# Antibody variants against a UPF0033 domain-containing protein from Clostridia

Target (residues unprefixed): MIWELISFGEICPLPLLKAIEKYKKMEKGDVLKIVVDHSCSLKNIQEYFLKLNCSVEIDEVLNGVWEIYIKK

Starting antibody Fv (heavy chain H:, light chain L:, each numbered sequentially): VH: EVQLVESGGGLVKPGGSLRLSCAASGFTFSDAEMNWVRQAPGKGLEWVGRIESKSSGSPTDYAAPVKGRFTISRDDSKNTLYLQMNSLKSEDTAVYYCTTIEEDEEEDVIYSYWGQGTLVTVSS VL: QSVLTQPPSVSGAPGQRVTISCTGSSSNSRRLGEVYWYQQLPGTAPKLIIYGIDKRASGVPDRFSASKSGPSASLAITGLQAEDEADYYCQSNQFKDNIGWVFGTGTKVTVL

Predicted structure:
């Protein structure tokens, strides 16, 4: 199942906190797609979920807009 | 102790078929994502495909060069992973490894386990 | 699609530092979210040495380290020793498009 979080115009740590709330509801094998437009959010989301040993994939879909994929 | 043991490799003619097995022990096989990786003699590592856990419904994914020709399956009652290879080509000649990544959440550590490999030779 | 490019070979004398790059070639729109590094000694199966981006696997000495910047990752070996002579592969897991595991092209490390 793919969960989605769109977080434009929000600065860290707000996008990460929202991602954690959705992550808690996910089951193993679910994917969370996070769309952010601030590089600080990209970094702190990546670091947080790598500490949980989640699979993480990142794509810059537009200049300054990133999609982050977390697999539980 | 975790063990992965591949078997079923051998010599086969182009267009032929072969079925590889990977016997697993020492971990909960049904919870594991299992992967096949191959390595042609003197060449690099190449991912072949995967099958996800039983609880995820065991979906499969394949690398483009083998899609439609290879089928990955699992028998969780026998702790065995399979690779059915059909329409074999000379470029399929390789050592085939089964591999998995296990997480020990208590120690916050990831372990990577690989079998010894089994050689498949596709030659006329 | 995605290819991870590594130099074919690097070399160093004992005690020196070598680095191995691993660069995504598909586009500047793709960044490495996690990177694995494997060591393969001659005639053996690969052995995981780095996971996440920079976490050493169990039993791996601290002279192995790794980092990532955008689409590029790097493995460093300091205090180079004869037993480090091996092939090294980076690997990413590209699950969002069901592409799967992508291995780098491989780098032979030679100890002079």
């Amino acid at each position: 199942m793919i969960w989605e979080l769109i977080s434009f115009g929000e600065i860290c740590p707000l996008p990460l906190l929202k991602a954690i709330e959705k992550y808690k509801k996910m089951e193993k094998g679910d994917v969370l797609k996070i769309v952010v437009d601030h590089s600080c959010s990209l970094k702190n989301i990546q670091e947080y979920f790598l500490k949980l040993n989640c699979s993480v994939e990142i794509d810059e879909v537009l200049n300054g807009v990133w999609e982050i994929y977390i697999k539980k | 102790e975790v063990q992965l043991v591949e078997s079923g490799g051998g010599l086969v003619k182009p267009g032929g078929s072969l079925r590889l097995s990977c016997a697993a022990s020492g971990f909960t096989f049904s919870d594991a994502e299992m992967n096949w990786v191959r390595q042609a003699p003197g060449k690099g590592l190449e991912w072949v495909g995967r099958i996800e856990s039983k609880s995820s419904g065991s979906p499969t994914d394949y690398a483009a060069p083998v899609k439609g020709r290879f089928t990955i399956s699992r028998d969780d009652s026998k702790n065995t992973l399979y690779l059915q290879m059909n329409s074999l080509k000379s470029e399929d000649t390789a050592v085939y490894y089964c591999t998995t990544i296990e997480e020990d959440e208590e120690e916050d550590v990831i372990y990577s386990y690989w079998g010894q490999g089994t050689l498949v030779t596709v030659s006329s | 699609q995605s290819v991870l490019t590594q130099p074919p070979s690097v070399s160093g004398a004992p005690g020196q530092r070598v680095t191995i790059s691993c660069t995504g070639s598909s586009s500047n729109s793709r960044r490495l979210g996690e990177v694995y590094w494997y060591q393969q000694l001659p005639g053996t199966a690969p052995k995981l040495i780095i996971y996440g981006i920079d976490k050493r696997a169990s039993g791996v000495p601290d002279r192995f380290s790794a980092s990532k910047s955008g689409p590029s990752a790097s493995l460093a070996i300091t205090g180079l020793q004869a037993e480090d002579e091996a092939d090294y592969y980076c690997q990413s897991n590209q699950f969002k498009d069901n592409i799967g595991w992508v291995f780098g092209t491989g780098t032979k490390v030679t100890v002079l």

All structures and binding outcomes here are computed predictions, not measurements.

## H:Glu33 to Gln

H:Glu33, in CDR-H1, has no steady contact with the target. Does this swap make the antibody a less effective binder?

Prediction: Yes, less effective. The variant cannot be placed reliably on the target. Losing a negative charge near Lys71 may be the cause, though the starting contacts do not establish this.

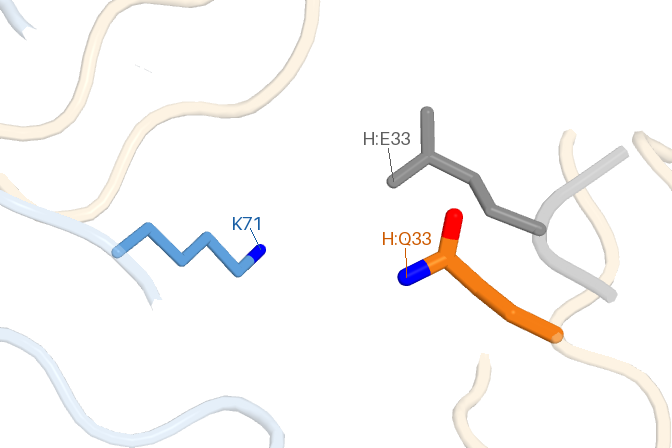
H:Glu33 to Gln near Lys71, with the old side chain gray, the new one orange and target residues blue. In every panel, a dashed line is a polar contact in that particular model; the text counts only contacts that most of the models share.

## L:Gly33 to Arg and L:Ile53 to Ser

The backbone of L:Gly33 in CDR-L1 hydrogen-bonds to Gln46, and L:Ile53 in CDR-L2 rests against Leu50 on the same helix. What's the binding verdict?

Prediction: Unfavorable, weaker binding. Again no dependable pose emerges. Arginine may crowd the site, or serine may leave Leu50 without a nonpolar partner.

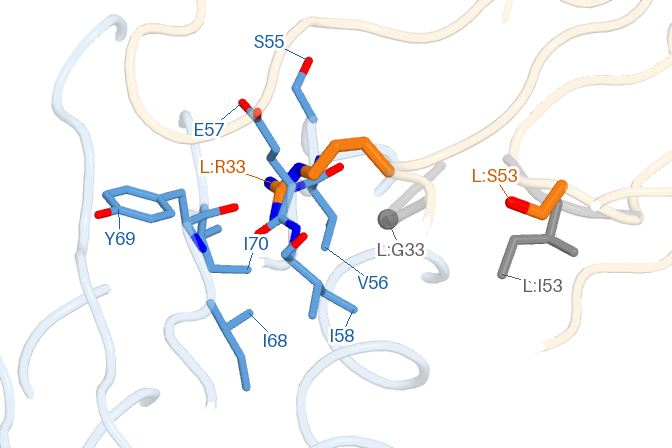
L:Gly33 to Arg and L:Ile53 to Ser, overlaid on the earlier pose near Ser55 to Ile58.

## L:Glu34 to Ser

L:Glu34, in CDR-L1, lies against Ser55 and hydrogen-bonds with the backbone of Val56. How does the swap affect binding?

Prediction: Binding improves, and this becomes the best design so far. Serine keeps those contacts and also bonds to the Cys54 backbone. H:Glu33 gains a salt bridge with Lys71, H:Ser56 bonds to Lys28 and L:Tyr36 to Ser55, while CDR-L1 loses bonds to Ile58 and Glu60. A small, uncharged hydroxyl probably fits this strand better than a long acid.

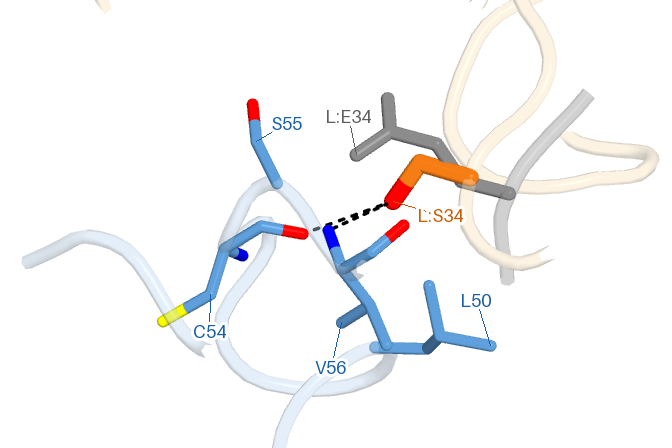
L:Glu34 to Ser beside Cys54, Ser55 and Val56.

## H:Val109 to Ile and L:Arg31 to Ile

H:Val109, in CDR-H3, has no steady target contact, while L:Arg31 in CDR-L1 leans on Leu42 and Ile58. Do these swaps weaken binding?

Prediction: No, it is about the same, and neither is kept. H:Ile109 finds no partner, and L:Ile31 touches only Ile58. That nonpolar contact apparently needs no positive charge.

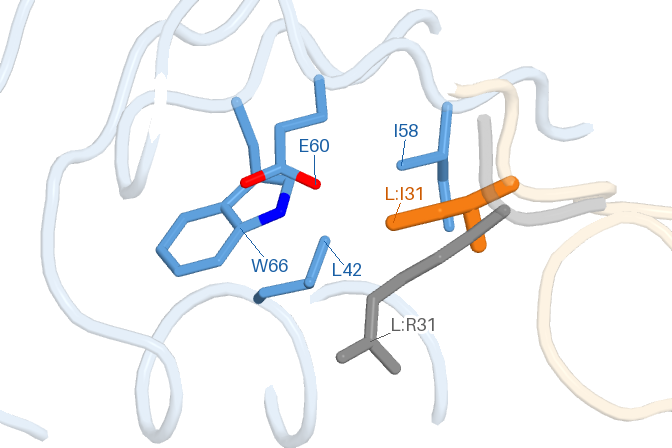
L:Arg31 to Ile near Leu42 and Ile58.

## L:Tyr36 to Gln and L:Ile53 to Trp

L:Tyr36 hydrogen-bonds to Ser55, and L:Ile53 meets Leu50. What's the verdict on this pair?

Prediction: Unfavorable, weaker binding. Tryptophan reaches Leu50, Ile58 and the Val56 backbone, but glutamine loses Ser55, and the heavy chain loses its salt bridges to Lys71 and its bond to Lys28. The large ring may buy local contact at the expense of the overall fit, though either swap could be responsible.

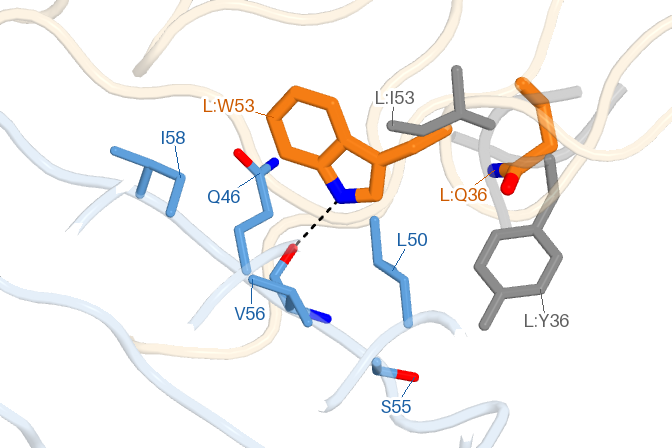
L:Tyr36 to Gln and L:Ile53 to Trp near Leu50, Ser55, Val56 and Ile58.

## L:Arg31 to Ile and L:Gln94 to Arg

L:Arg31 contacts Leu42 and Ile58, and L:Gln94 in CDR-L3 lies against Glu57. What is the effect on binding?

Prediction: Binding improves, and both swaps carry forward. L:Ile31 keeps Ile58, and L:Arg94 forms a salt bridge with Glu57. Since L:Ile31 made little difference in its earlier pairing, the new charge pair is the likelier cause, although it is not tested alone.

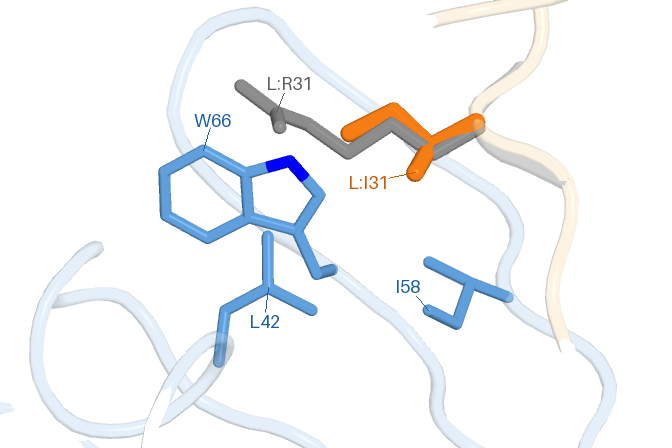
L:Arg31 to Ile beside Leu42, Ile58 and Trp66.

## L:Asn93 to Tyr and L:Phe95 to Leu

In CDR-L3, L:Asn93 grazes Ser55 and Glu57. L:Phe95 covers Val31, Ser55, Glu57, Tyr69 and Lys71, and its backbone bonds to Glu57. Is this variant a less effective binder?

Prediction: Yes, less effective. Leucine trades Val31 for Val56. Tyrosine bonds to Ser55, but L:Ser34 and L:Tyr36 lose their contacts there, and L:Lys96 loses a salt bridge to Asp59. The tyrosine ring may be displacing its neighbors.

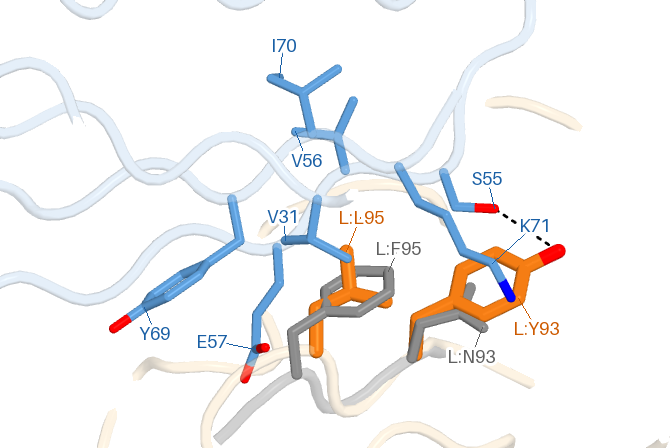
L:Asn93 to Tyr and L:Phe95 to Leu against Ser55, Val56, Glu57, Tyr69 and Lys71.

## H:Asp108 to Gly and L:Asn93 to Tyr

H:Asp108, in CDR-H3, hydrogen-bonds to Asn53, while L:Asn93 only brushes Ser55 and Glu57. What's the binding verdict?

Prediction: Unfavorable, weaker binding. Glycine still bonds to Asn53 through its backbone. Tyrosine again takes Ser55 from L:Ser34 and L:Tyr36. The repeated pattern suggests crowding at L:93, though a more flexible CDR-H3 could contribute.

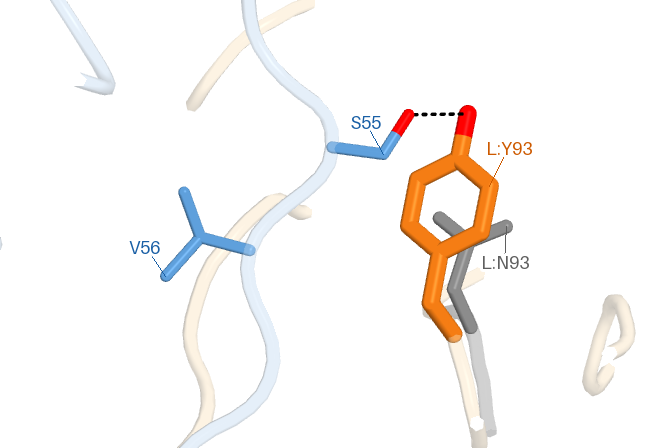
L:Asn93 to Tyr beside Ser55 and Val56.

## L:Asp97 to Glu and L:Gly100 to Ser

Neither of these CDR-L3 residues has a steady target contact. How do the swaps affect binding?

Prediction: Binding improves, and both join the best design so far. The new residues also have no steady partner, but L:Ile99 now meets Val31 and Lys71. L:Lys96 gains a backbone bond to Glu57 while losing its salt bridge to Asp59. The benefit is probably indirect, through the shape of the loop.

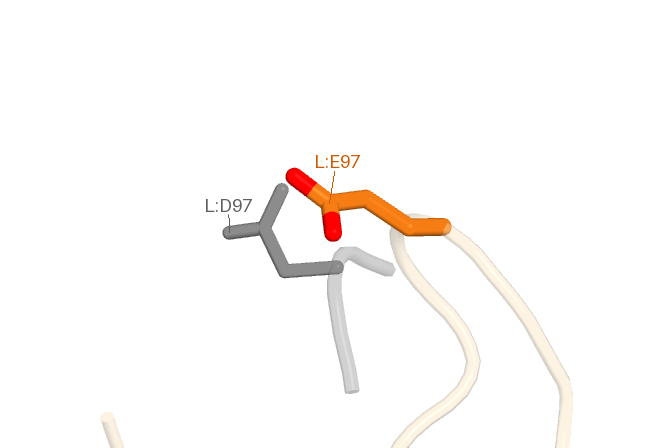
L:Asp97 to Glu, with no target residue close enough to draw.

## L:Ser29 to Lys and L:Lys55 to Arg

L:Ser29, in CDR-L1, skims Glu60. L:Lys55, in CDR-L2, hydrogen-bonds to Asn53 and the Leu50 backbone. Do these swaps make binding less effective?

Prediction: No, about equally effective, and neither is kept. L:Lys29 only brushes Asp59 and Glu60, while L:Arg55 keeps Asn53 but loses Leu50. A positive charge that approaches acids without pairing with them seems to add little.

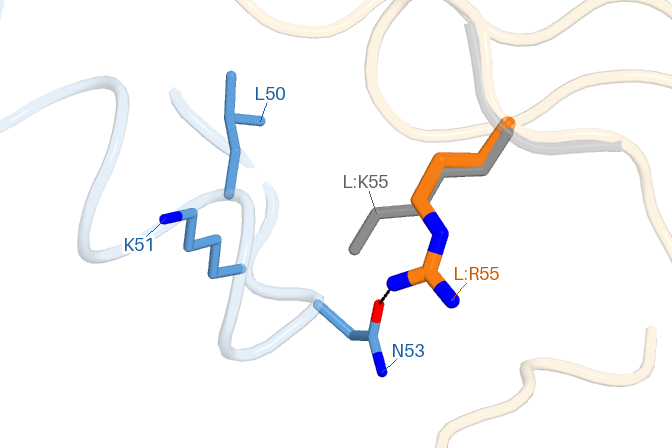
L:Lys55 to Arg near Leu50, Lys51 and Asn53.

## H:Ile110 to Thr and L:Arg30 to His

H:Ile110, in CDR-H3, presses against Asn53, and L:Arg30 in CDR-L1 forms a salt bridge with Asp59. What's the verdict?

Prediction: Unfavorable, weaker binding. Threonine hydrogen-bonds to Asn53, but H:Glu103, H:Asp108 and L:Lys55 all lose their bonds to it. Histidine touches Glu57 and holds Asp59 by a hydrogen bond in place of the salt bridge. Either the disturbed network or the lost charge could explain the decline.

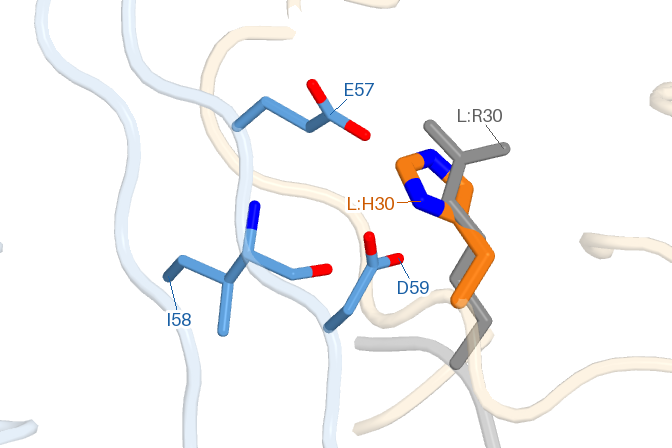
L:Arg30 to His near Glu57, Ile58 and Asp59.

## H:Ser56 to Asn

H:Ser56, in CDR-H2, hydrogen-bonds to the backbone of Lys28 in a target loop. What does asparagine do to binding?

Prediction: Binding is essentially unaltered, so serine stays. Asparagine drops the bond and merely skims Glu27 to Asp30, suggesting that the bond contributes little.

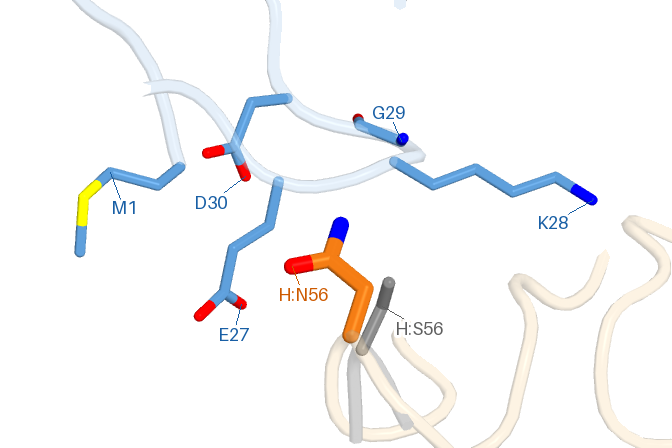
H:Ser56 to Asn beside Glu27 to Asp30.

## H:Ser56 to Ile

Here a nonpolar side chain replaces the serine that bonds to Lys28. Does it weaken binding?

Prediction: No, binding is about the same, and the swap is not kept. Isoleucine rests on Gly29 instead. This spot appears to accept polar and nonpolar residues alike.

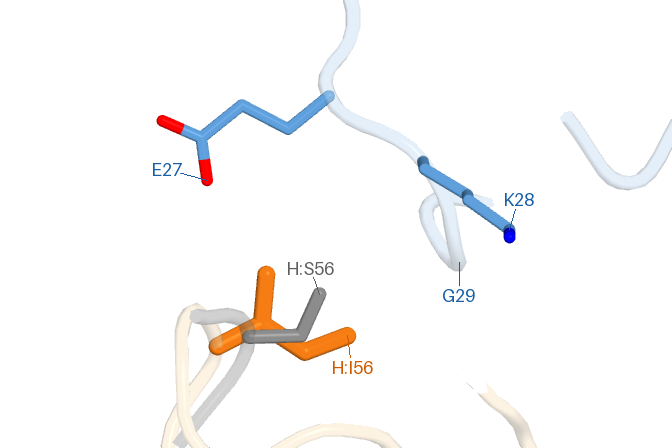
H:Ser56 to Ile near Glu27, Lys28 and Gly29.

## L:Phe95 to Leu

L:Phe95 now covers Val31, Ser55, Val56, Tyr69 and Lys71, with its backbone bonded to Glu57. What's the verdict on leucine by itself?

Prediction: Favorable, stronger binding, and leucine carries forward. It gives up Val31 but adds close contact with Glu57 and Ile70. L:Asn93 settles against Ser55 as L:Tyr36 lets go. Leucine probably fits between these strands better than a flat ring. Its earlier setback may therefore reflect L:Tyr93, although CDR-L3 has also changed since then.

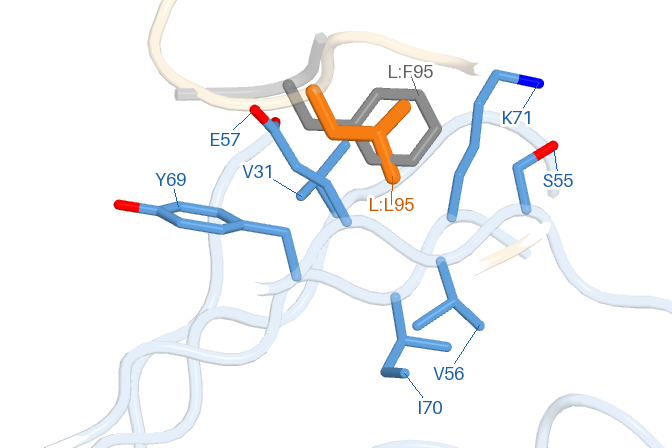
L:Phe95 to Leu against Ser55 to Glu57 and Tyr69 to Lys71.

## L:Gly33 to Arg and L:Leu95 to Ile

L:Gly33 lightly touches Val56 and Ile58, while L:Leu95 spans Ser55 to Glu57 and Tyr69 to Lys71. What is the effect on binding?

Prediction: Binding suffers. Arginine reaches Gln46, Val56 and Ile58, but L:Ser34 loses its backbone pairing with Val56 and L:Ile53 leaves Leu50. Isoleucine gains Val31 but loses Ile70 and Lys71. Both variants carrying L:Arg33 fare worse, hinting at crowding, though neither isolates it.

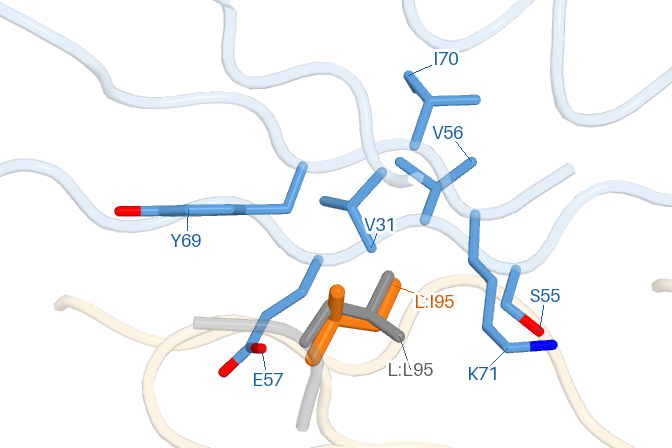
L:Leu95 to Ile near Val31, Ser55 to Glu57 and Tyr69 to Lys71.

## L:Ser34 to Asp and L:Asn93 to His

L:Ser34 hydrogen-bonds with the Val56 backbone, and L:Asn93 with Ser55. Do these swaps make the binder less effective?

Prediction: Yes, far less effective. The antibody shifts on the target, leaving aspartate just grazing Ser55 and histidine just grazing Glu57. The salt bridges to Lys71 break, and CDR-H3 acids pair with Lys28 instead. A charge against the strand's backbone, a bulkier L:93, or both may dislodge the antibody.

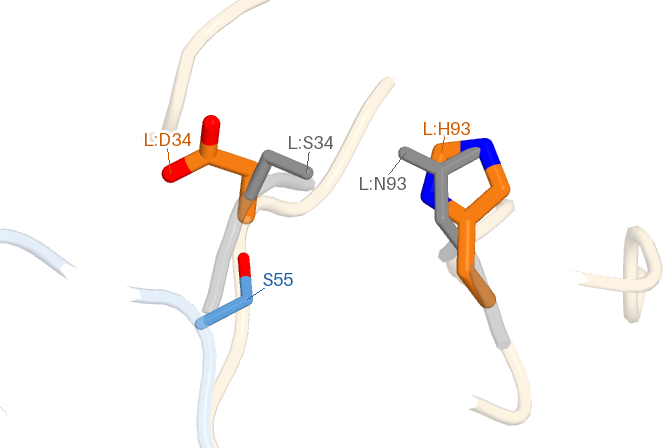
L:Ser34 to Asp and L:Asn93 to His near Ser55, with the old binder overlaid on the new pose.

## H:Ser56 to Gln

H:Ser56 still bonds to the Lys28 backbone. What's the verdict on a longer polar side chain?

Prediction: No real change, and serine stays. Glutamine keeps the bond, while L:Ile99 loses Val31. Binding seems insensitive to whether this bond forms.

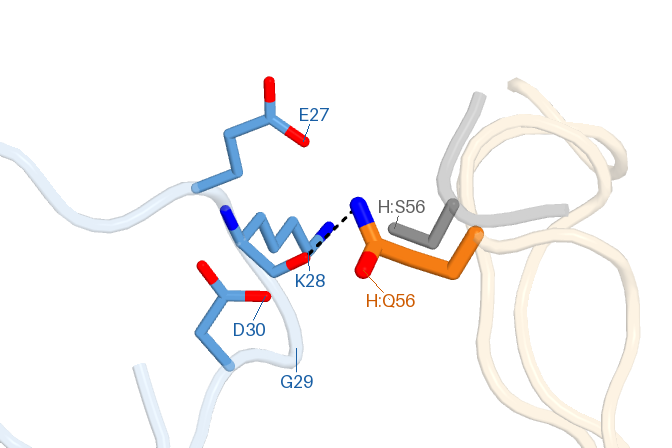
H:Ser56 to Gln beside Glu27 to Asp30.

## L:Ser34 to Tyr

L:Ser34 sits against Val56 and hydrogen-bonds with its backbone. How does tyrosine affect binding?

Prediction: Binding suffers greatly. Tyrosine contacts Leu50, Asn53 and Cys54 and bonds to Asn53, but the Val56 bonds disappear. The ring is probably too large to let CDR-L1 pair with the strand.

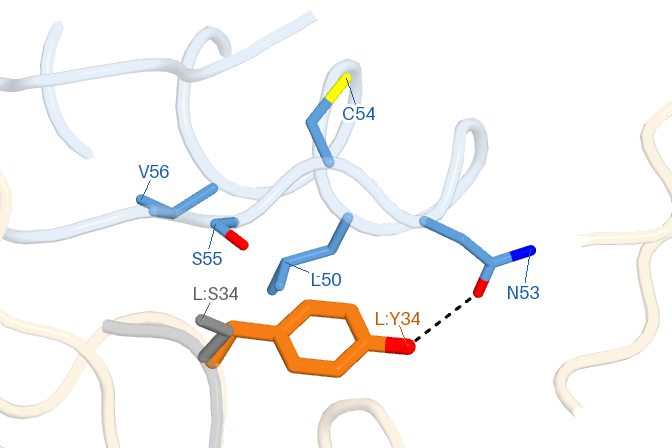
L:Ser34 to Tyr among Leu50 and Asn53 to Val56.

## What this target wants from a binder

The best design overall carries L:Ile31, L:Ser34, L:Arg94, L:Leu95, L:Glu97 and L:Ser100, with the heavy chain unchanged. It is predicted to bind far better than the start, with a confidently modelled interface.

Final design: VH: EVQLVESGGGLVKPGGSLRLSCAASGFTFSDAEMNWVRQAPGKGLEWVGRIESKSSGSPTDYAAPVKGRFTISRDDSKNTLYLQMNSLKSEDTAVYYCTTIEEDEEEDVIYSYWGQGTLVTVSS VL: QSVLTQPPSVSGAPGQRVTISCTGSSSNSRILGSVYWYQQLPGTAPKLIIYGIDKRASGVPDRFSASKSGPSASLAITGLQAEDEADYYCQSNRLKENISWVFGTGTKVTVL

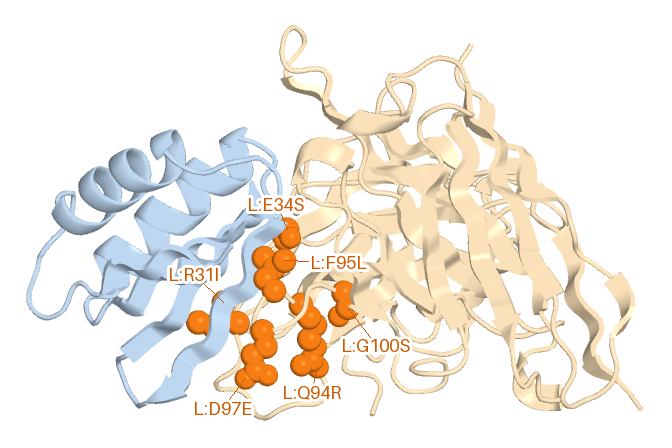
The final complex, with the target pale blue, the binder pale orange and the changed side chains as orange spheres.

The predictions favor a close fit along the target's Ser55 to Glu57 strand. That means a small, uncharged hydrogen-bonding residue at L:34 against Val56, a compact polar one at L:93 against Ser55, and leucine at L:95 reaching across to Tyr69, Ile70 and Lys71. L:Arg94 and the swaps at L:97 and L:100 arrive in favorable pairs, but their individual roles are uncertain, and the L:Arg94 salt bridge is absent from the final contacts.

Around this core, the favored design places the acids H:Glu33 and H:Glu52 at Lys71, and hydrogen-bond partners H:Glu103, H:Asp108 and L:Lys55 at Asn53. Nonpolar side chains cover the rest: L:Ile31 on Ile58, L:Ile53 on Leu50 and L:Ile99 on Val31. H:56 tolerates varied chemistry.

The predictions disfavor an acid or a large ring at L:34 and a neutral glutamine at H:33. Less certainly, since the swaps come in pairs, they disfavor bulk at L:33, L:53 and L:93. New contacts are not expected to help when they cost the Val56 backbone pairing or the Lys71 salt bridges.